A protein surface that mixes greasy side chains with exposed loop backbone poses a double problem: a binder has to cover the hydrophobic parts while giving polar groups something in exchange for the water they lose. The site here is such a surface, on the methylated-DNA--protein-cysteine methyltransferase from Nitrospinota, and the binder is a helical miniprotein of 65 residues. All structures and effects are computed from predicted models of the interface, not measured.

Target sequence: MIKVYSRTPLNKPVIYTIFSNPIGLTGLVATSNGLISIINNLKNESSIKQHLSLLTNSEIVKQPSDFKDLVKQFSLYFKGTLRIFDFPLDLSLGTPFQQKVWKKLLTIPYGKTRSYKWLASKIKNPQASRAVGNANGMNPLPIVIPCHRIIKGNGDLGGYTGGVNIKRFLINLEQIN

Starting binder: MSVEERAEEIVRKLAAEKGESPEEYGAENYEQIATYYAEKGDSELSFAFMDKFIESRKKAKEARQ

Each round is compared with the reference, the best design so far. Initially that is the starting binder, which cannot be placed on the target with confidence.

Round 1, p.Ile54Gln in the binder's third helix, gives a poorer predicted binder. Neither version docks reliably, so contacts cannot explain it, though trading a hydrocarbon for a polar amide plausibly removes useful hydrophobic surface.

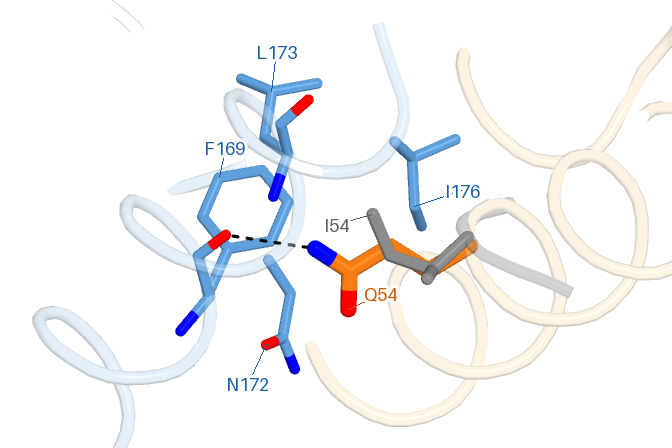
The p.Ile54Gln change, with the old side chain in gray, the new in orange, and target Phe169, Asn172, Leu173 and Ile176 in blue. The close-ups each come from a single predicted structure, whose polar contacts are dashed; the text goes by what most predictions agree on, which may be fewer bonds.

Round 2 tries p.Ala34Ser in the second helix, and predicted affinity falls. The binding mode is uncertain before and after. Serine adds a hydroxyl and suits helices less than alanine does, and either could matter.

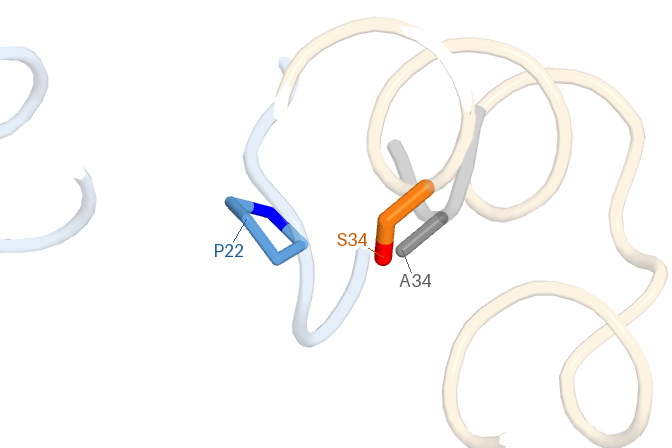
Binder p.Ala34Ser beside target Pro22.

In round 3, p.Ser46Tyr is computed to be unfavorable. A large aromatic ring replaces a small side chain on the third helix, but with no trustworthy complex for either design, crowding is only a guess.

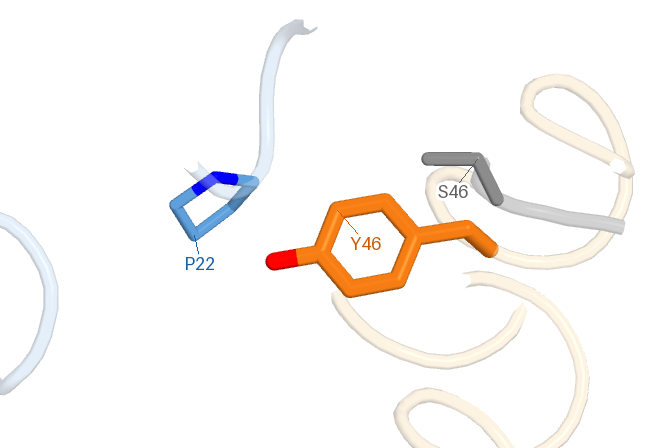
Binder p.Ser46Tyr with target Pro22.

Round 4, p.Thr35Leu in the second helix, is predicted to be harmful. Leucine adds bulk and gives up a hydroxyl, but the placement remains too uncertain to blame a particular contact. The starting binder is still the reference.

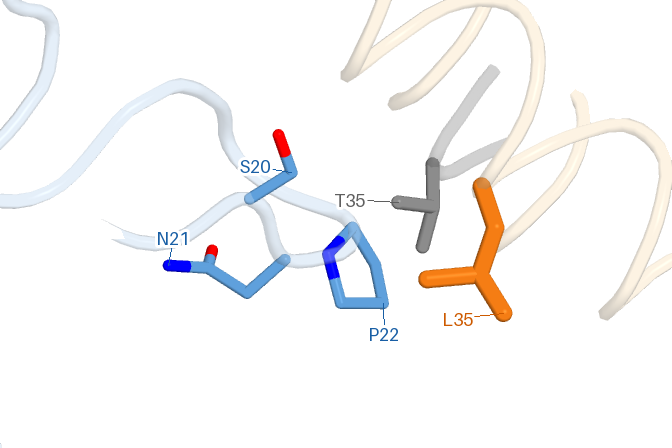
Binder p.Thr35Leu near target Ser20, Asn21 and Pro22.

Round 5 combines p.Phe47Leu + p.Phe53Ile, and predicted affinity rises. The binder now adopts a well-defined position, with its third helix laying Leu47 against target Asn165 and Ile53 against target Phe169. Both changes replace a ring with a smaller aliphatic group, which may let the helix settle, although this round alone cannot divide the credit. Both are carried forward.

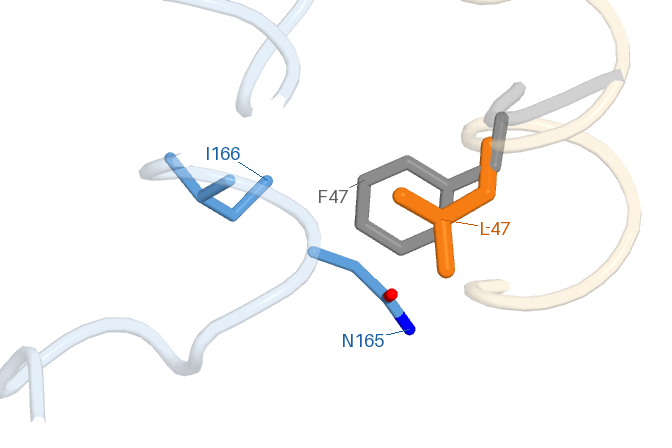
Binder p.Phe47Leu with target Asn165 and Ile166.

Round 6, p.Glu31Gln + p.Arg57Thr, yields a far poorer predicted binder. In the reference, binder Glu31 on the second helix rests on target Pro22 and forms a salt bridge with Lys79. Binder Arg57 on the third helix hydrogen-bonds to the backbone of target Phe78 and Lys79 and lies against Lys79 and Ile176. Glutamine lacks the charge and threonine the reach, and the variant no longer docks convincingly. Either change, or both, could be responsible.

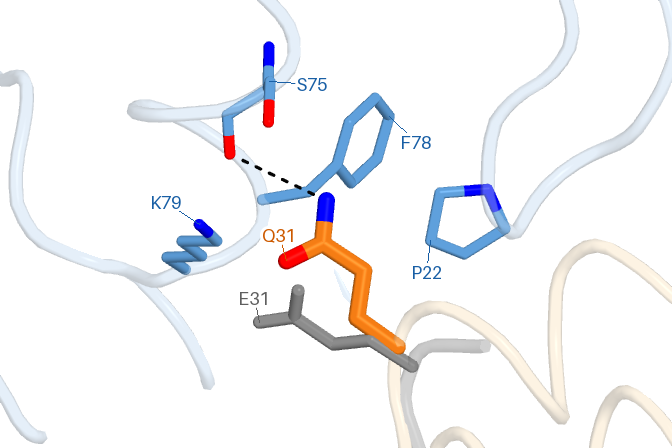
Binder p.Glu31Gln among target Pro22, Ser75, Phe78 and Lys79.

With p.Met50Ala in round 7, predicted affinity falls steeply. Binder Met50 extends from the third helix to target Ile23, Ile166 and Phe169, spanning the loop and helix sides of a hydrophobic patch. Alanine presumably leaves that space empty, and the complex loses its defined arrangement.

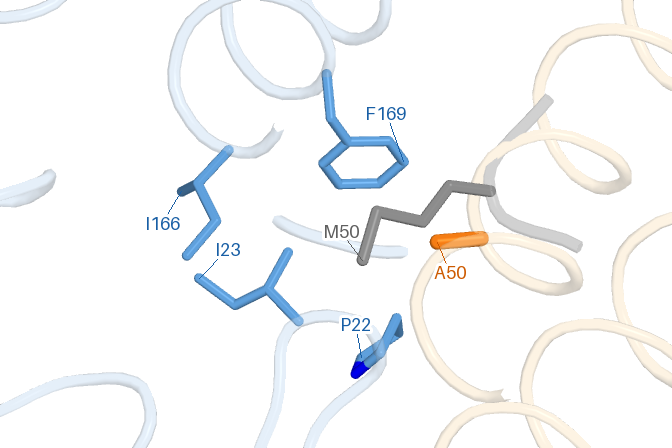
Binder p.Met50Ala amid target Pro22, Ile23, Ile166 and Phe169.

Round 8, p.Glu28Met in the second helix, is predicted to be helpful. Binder Glu28 only grazes target Lys79, and Met28 keeps no consistent contact with the target, so the contacts do not explain the gain. Met28 joins the reference.

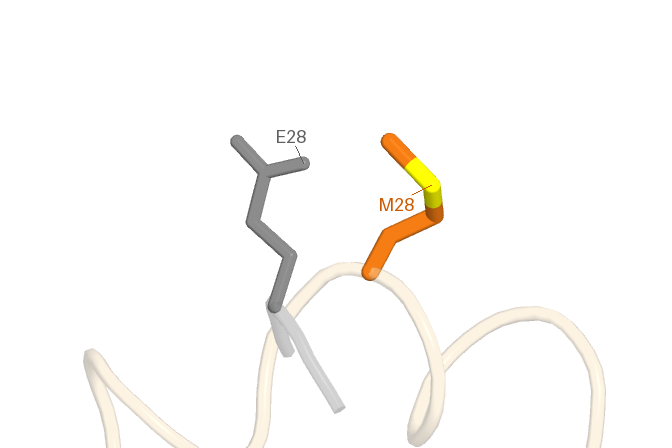
Binder p.Glu28Met, with the old binder overlaid on the new pose and no target residue close enough to draw.

Round 9 makes p.Glu31Asn, which is computed to be strongly unfavorable. Binder Asn31 still touches target Pro22 and picks up a hydrogen bond to the backbone of Phe78, but the salt bridge to Lys79 is gone. A short neutral amide is apparently a poor substitute for that charge pair.

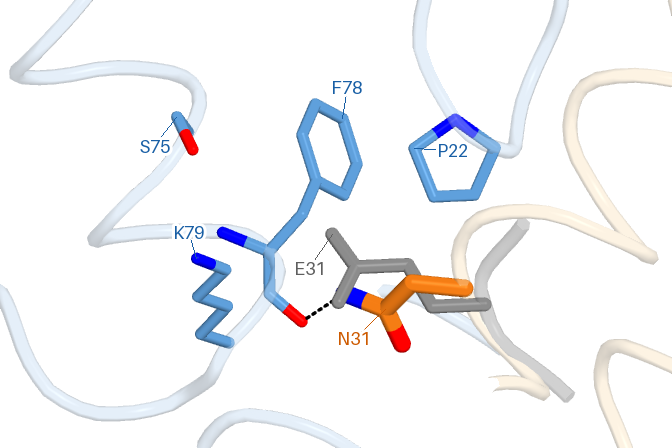
Binder p.Glu31Asn with target Pro22, Ser75, Phe78 and Lys79.

In round 10, p.Arg57Lys produces a poorer predicted binder. Lysine keeps the hydrogen bond to the backbone of target Lys79 and the contact with Ile176, but loses the bond to Phe78 and leans on Leu173 in place of Lys79. Elsewhere, binder Glu31 comes off target Pro22, and binder Ile54 off target Ile176. Positive charge alone seems insufficient, probably because arginine's broad guanidinium can engage neighboring carbonyls together.

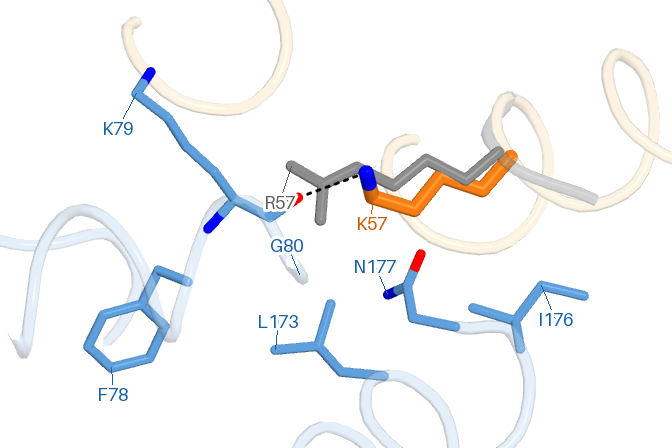
Binder p.Arg57Lys near target Phe78, Lys79, Gly80, Leu173 and Ile176.

Round 11, p.Leu47Phe, is computed to be favorable and is carried forward. Binder Leu47 reaches only target Asn165, whereas the restored phenylalanine also covers Ile166, a likely source of the gain. Since undoing this half of round 5 helps, p.Phe53Ile was probably the useful half.

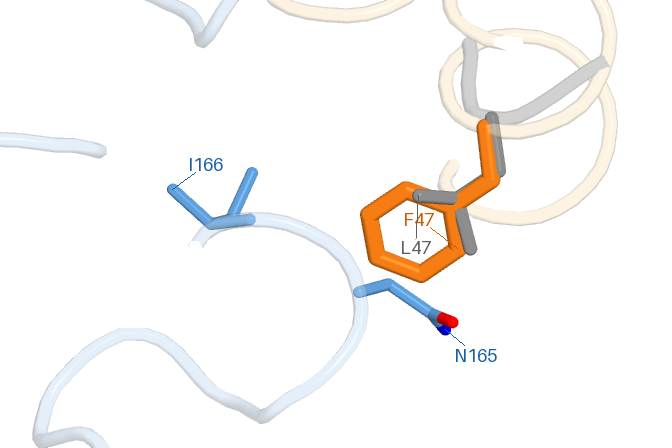
Binder p.Leu47Phe beside target Asn165 and Ile166.

Round 12 introduces p.Ala38Gly in the second helix, and predicted affinity drops. The alanine methyl sits on target Ile23, while glycine merely brushes target Gly24 and Asn41. Binder Phe47 and Met50 also both lose target Ile166, suggesting that the missing methyl, or a more flexible helix, disturbs the wider fit.

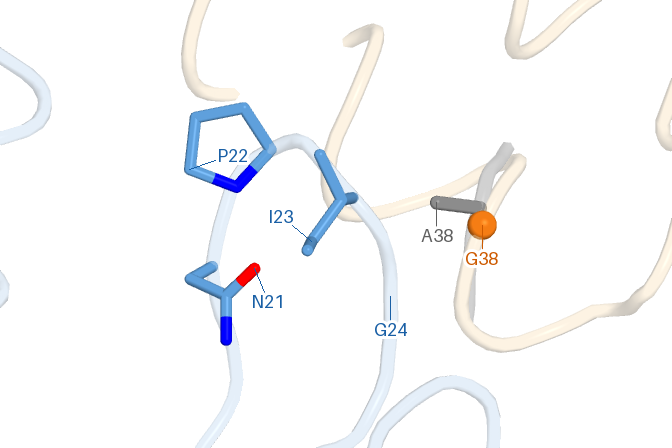
Binder p.Ala38Gly along target Asn21, Pro22, Ile23 and Gly24.

Round 13, p.Ser43Lys in the third helix, gives a better predicted binder and is kept. Neither side chain has a persistent partner on the target, so the cause is unclear. Lysine's greater helix propensity or its charge might act indirectly.

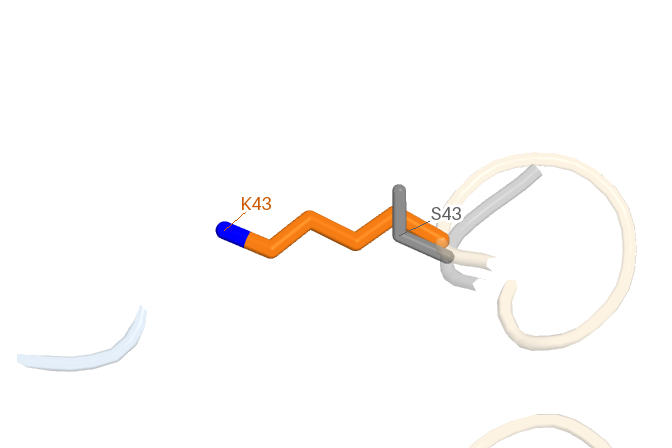
Binder p.Ser43Lys, with no target residue near enough to show.

Round 14 pairs p.Thr35Trp + p.Arg57Glu and is predicted to be very harmful. Binder Thr35 normally fits against target Ser20 and Asn21 and hydrogen-bonds to the Asn21 backbone, a snug spot where tryptophan may be too large. Glutamate at binder position 57 cannot donate arginine's hydrogen bonds to the backbone of target Phe78 and Lys79. No reliable binding mode survives, and the effects of the two changes cannot be separated.

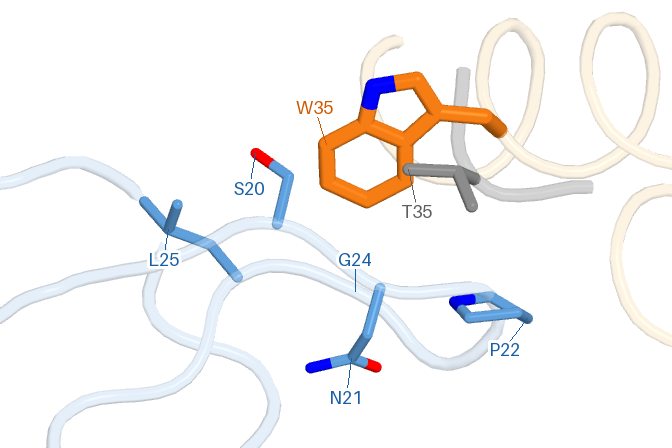
Binder p.Thr35Trp with target Ser20, Asn21, Pro22, Gly24 and Leu25.

In round 15, p.Ser46Gln leaves predicted affinity about unchanged. Binder Ser46 has no lasting target contact, while the longer glutamine hydrogen-bonds to the backbone of target Pro22 and Ile23, and binder Glu39 gains packing against target Ser20. However, binder Ala38 and Met50 both lose target Ile23, so gains and losses appear to cancel. The reference keeps Ser46.

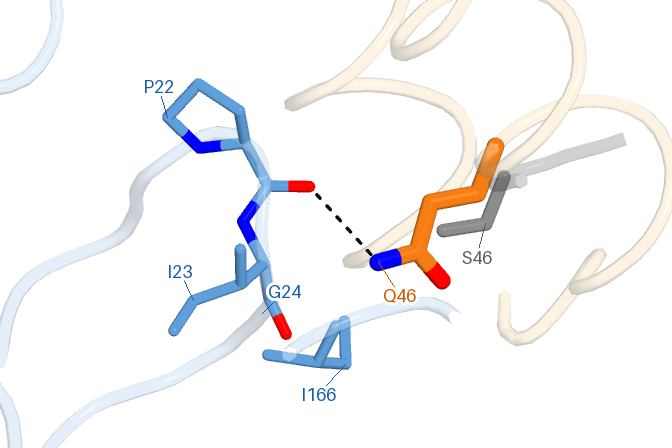
Binder p.Ser46Gln near target Pro22, Ile23, Gly24 and Ile166.

Round 16 applies p.Glu31Asn to the updated reference, and predicted affinity again falls sharply. Asparagine retains target Pro22 and exchanges the Lys79 salt bridge for a hydrogen bond to the Phe78 backbone. This time binder Arg57 also loses its own bond to that backbone, and binder Ile54 parts from target Ile176. The repeat strengthens the case that glutamate's charge and length matter.

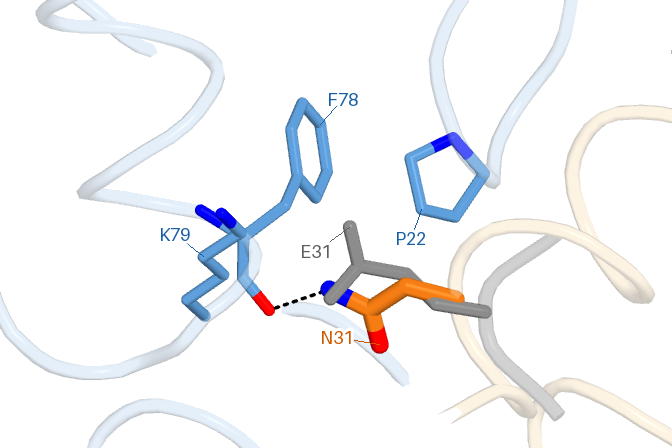
Binder p.Glu31Asn beside target Pro22, Phe78 and Lys79.

The best design overall is the reference from round 13, which differs from the start by p.Glu28Met + p.Ser43Lys + p.Phe53Ile. It is a far better predicted binder than the start, with a confidently modelled interface.

Final binder: MSVEERAEEIVRKLAAEKGESPEEYGAMNYEQIATYYAEKGDKELSFAFMDKIIESRKKAKEARQ

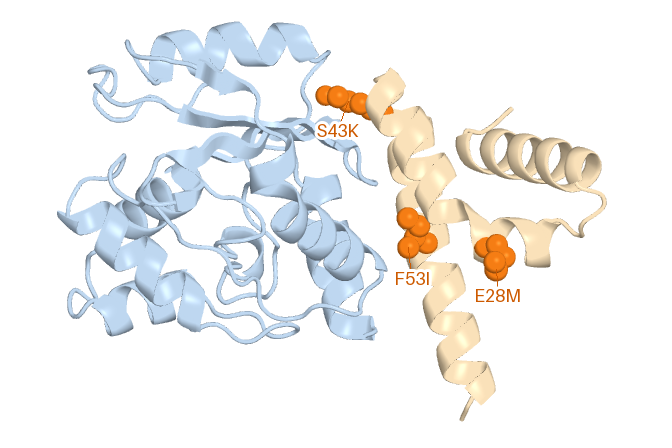
The whole final complex, with the target in pale blue, the binder in pale orange and the side chains that differ from the start as orange spheres.

For this target, the predictions favor a hydrophobic stripe along the binder's third helix. A long nonpolar side chain such as Met50 spans target Ile23, Ile166 and Phe169, while aromatic Phe47 covers target Asn165 and Ile166. Aliphatic Ile53 and Ile54 both meet target Phe169, and Ile54 continues onto target Asn172, Leu173 and Ile176. On the second helix, the models favor compact residues against the target loop from Ser20 to Gly24: Ala34, Ala38 and hydrogen-bonding Thr35.

The favored polar anchors are binder Glu31, paired with target Lys79, and binder Arg57, bonded to the backbone of target Phe78 and Lys79. Binder Met28 and Lys43 are predicted to help without a clear interface role. The computed results argue against shortening either anchor, trimming Met50 or Ala38, making positions 34 or 54 polar, and placing leucine at 35 or tyrosine at 46, although glutamine is tolerated at 46.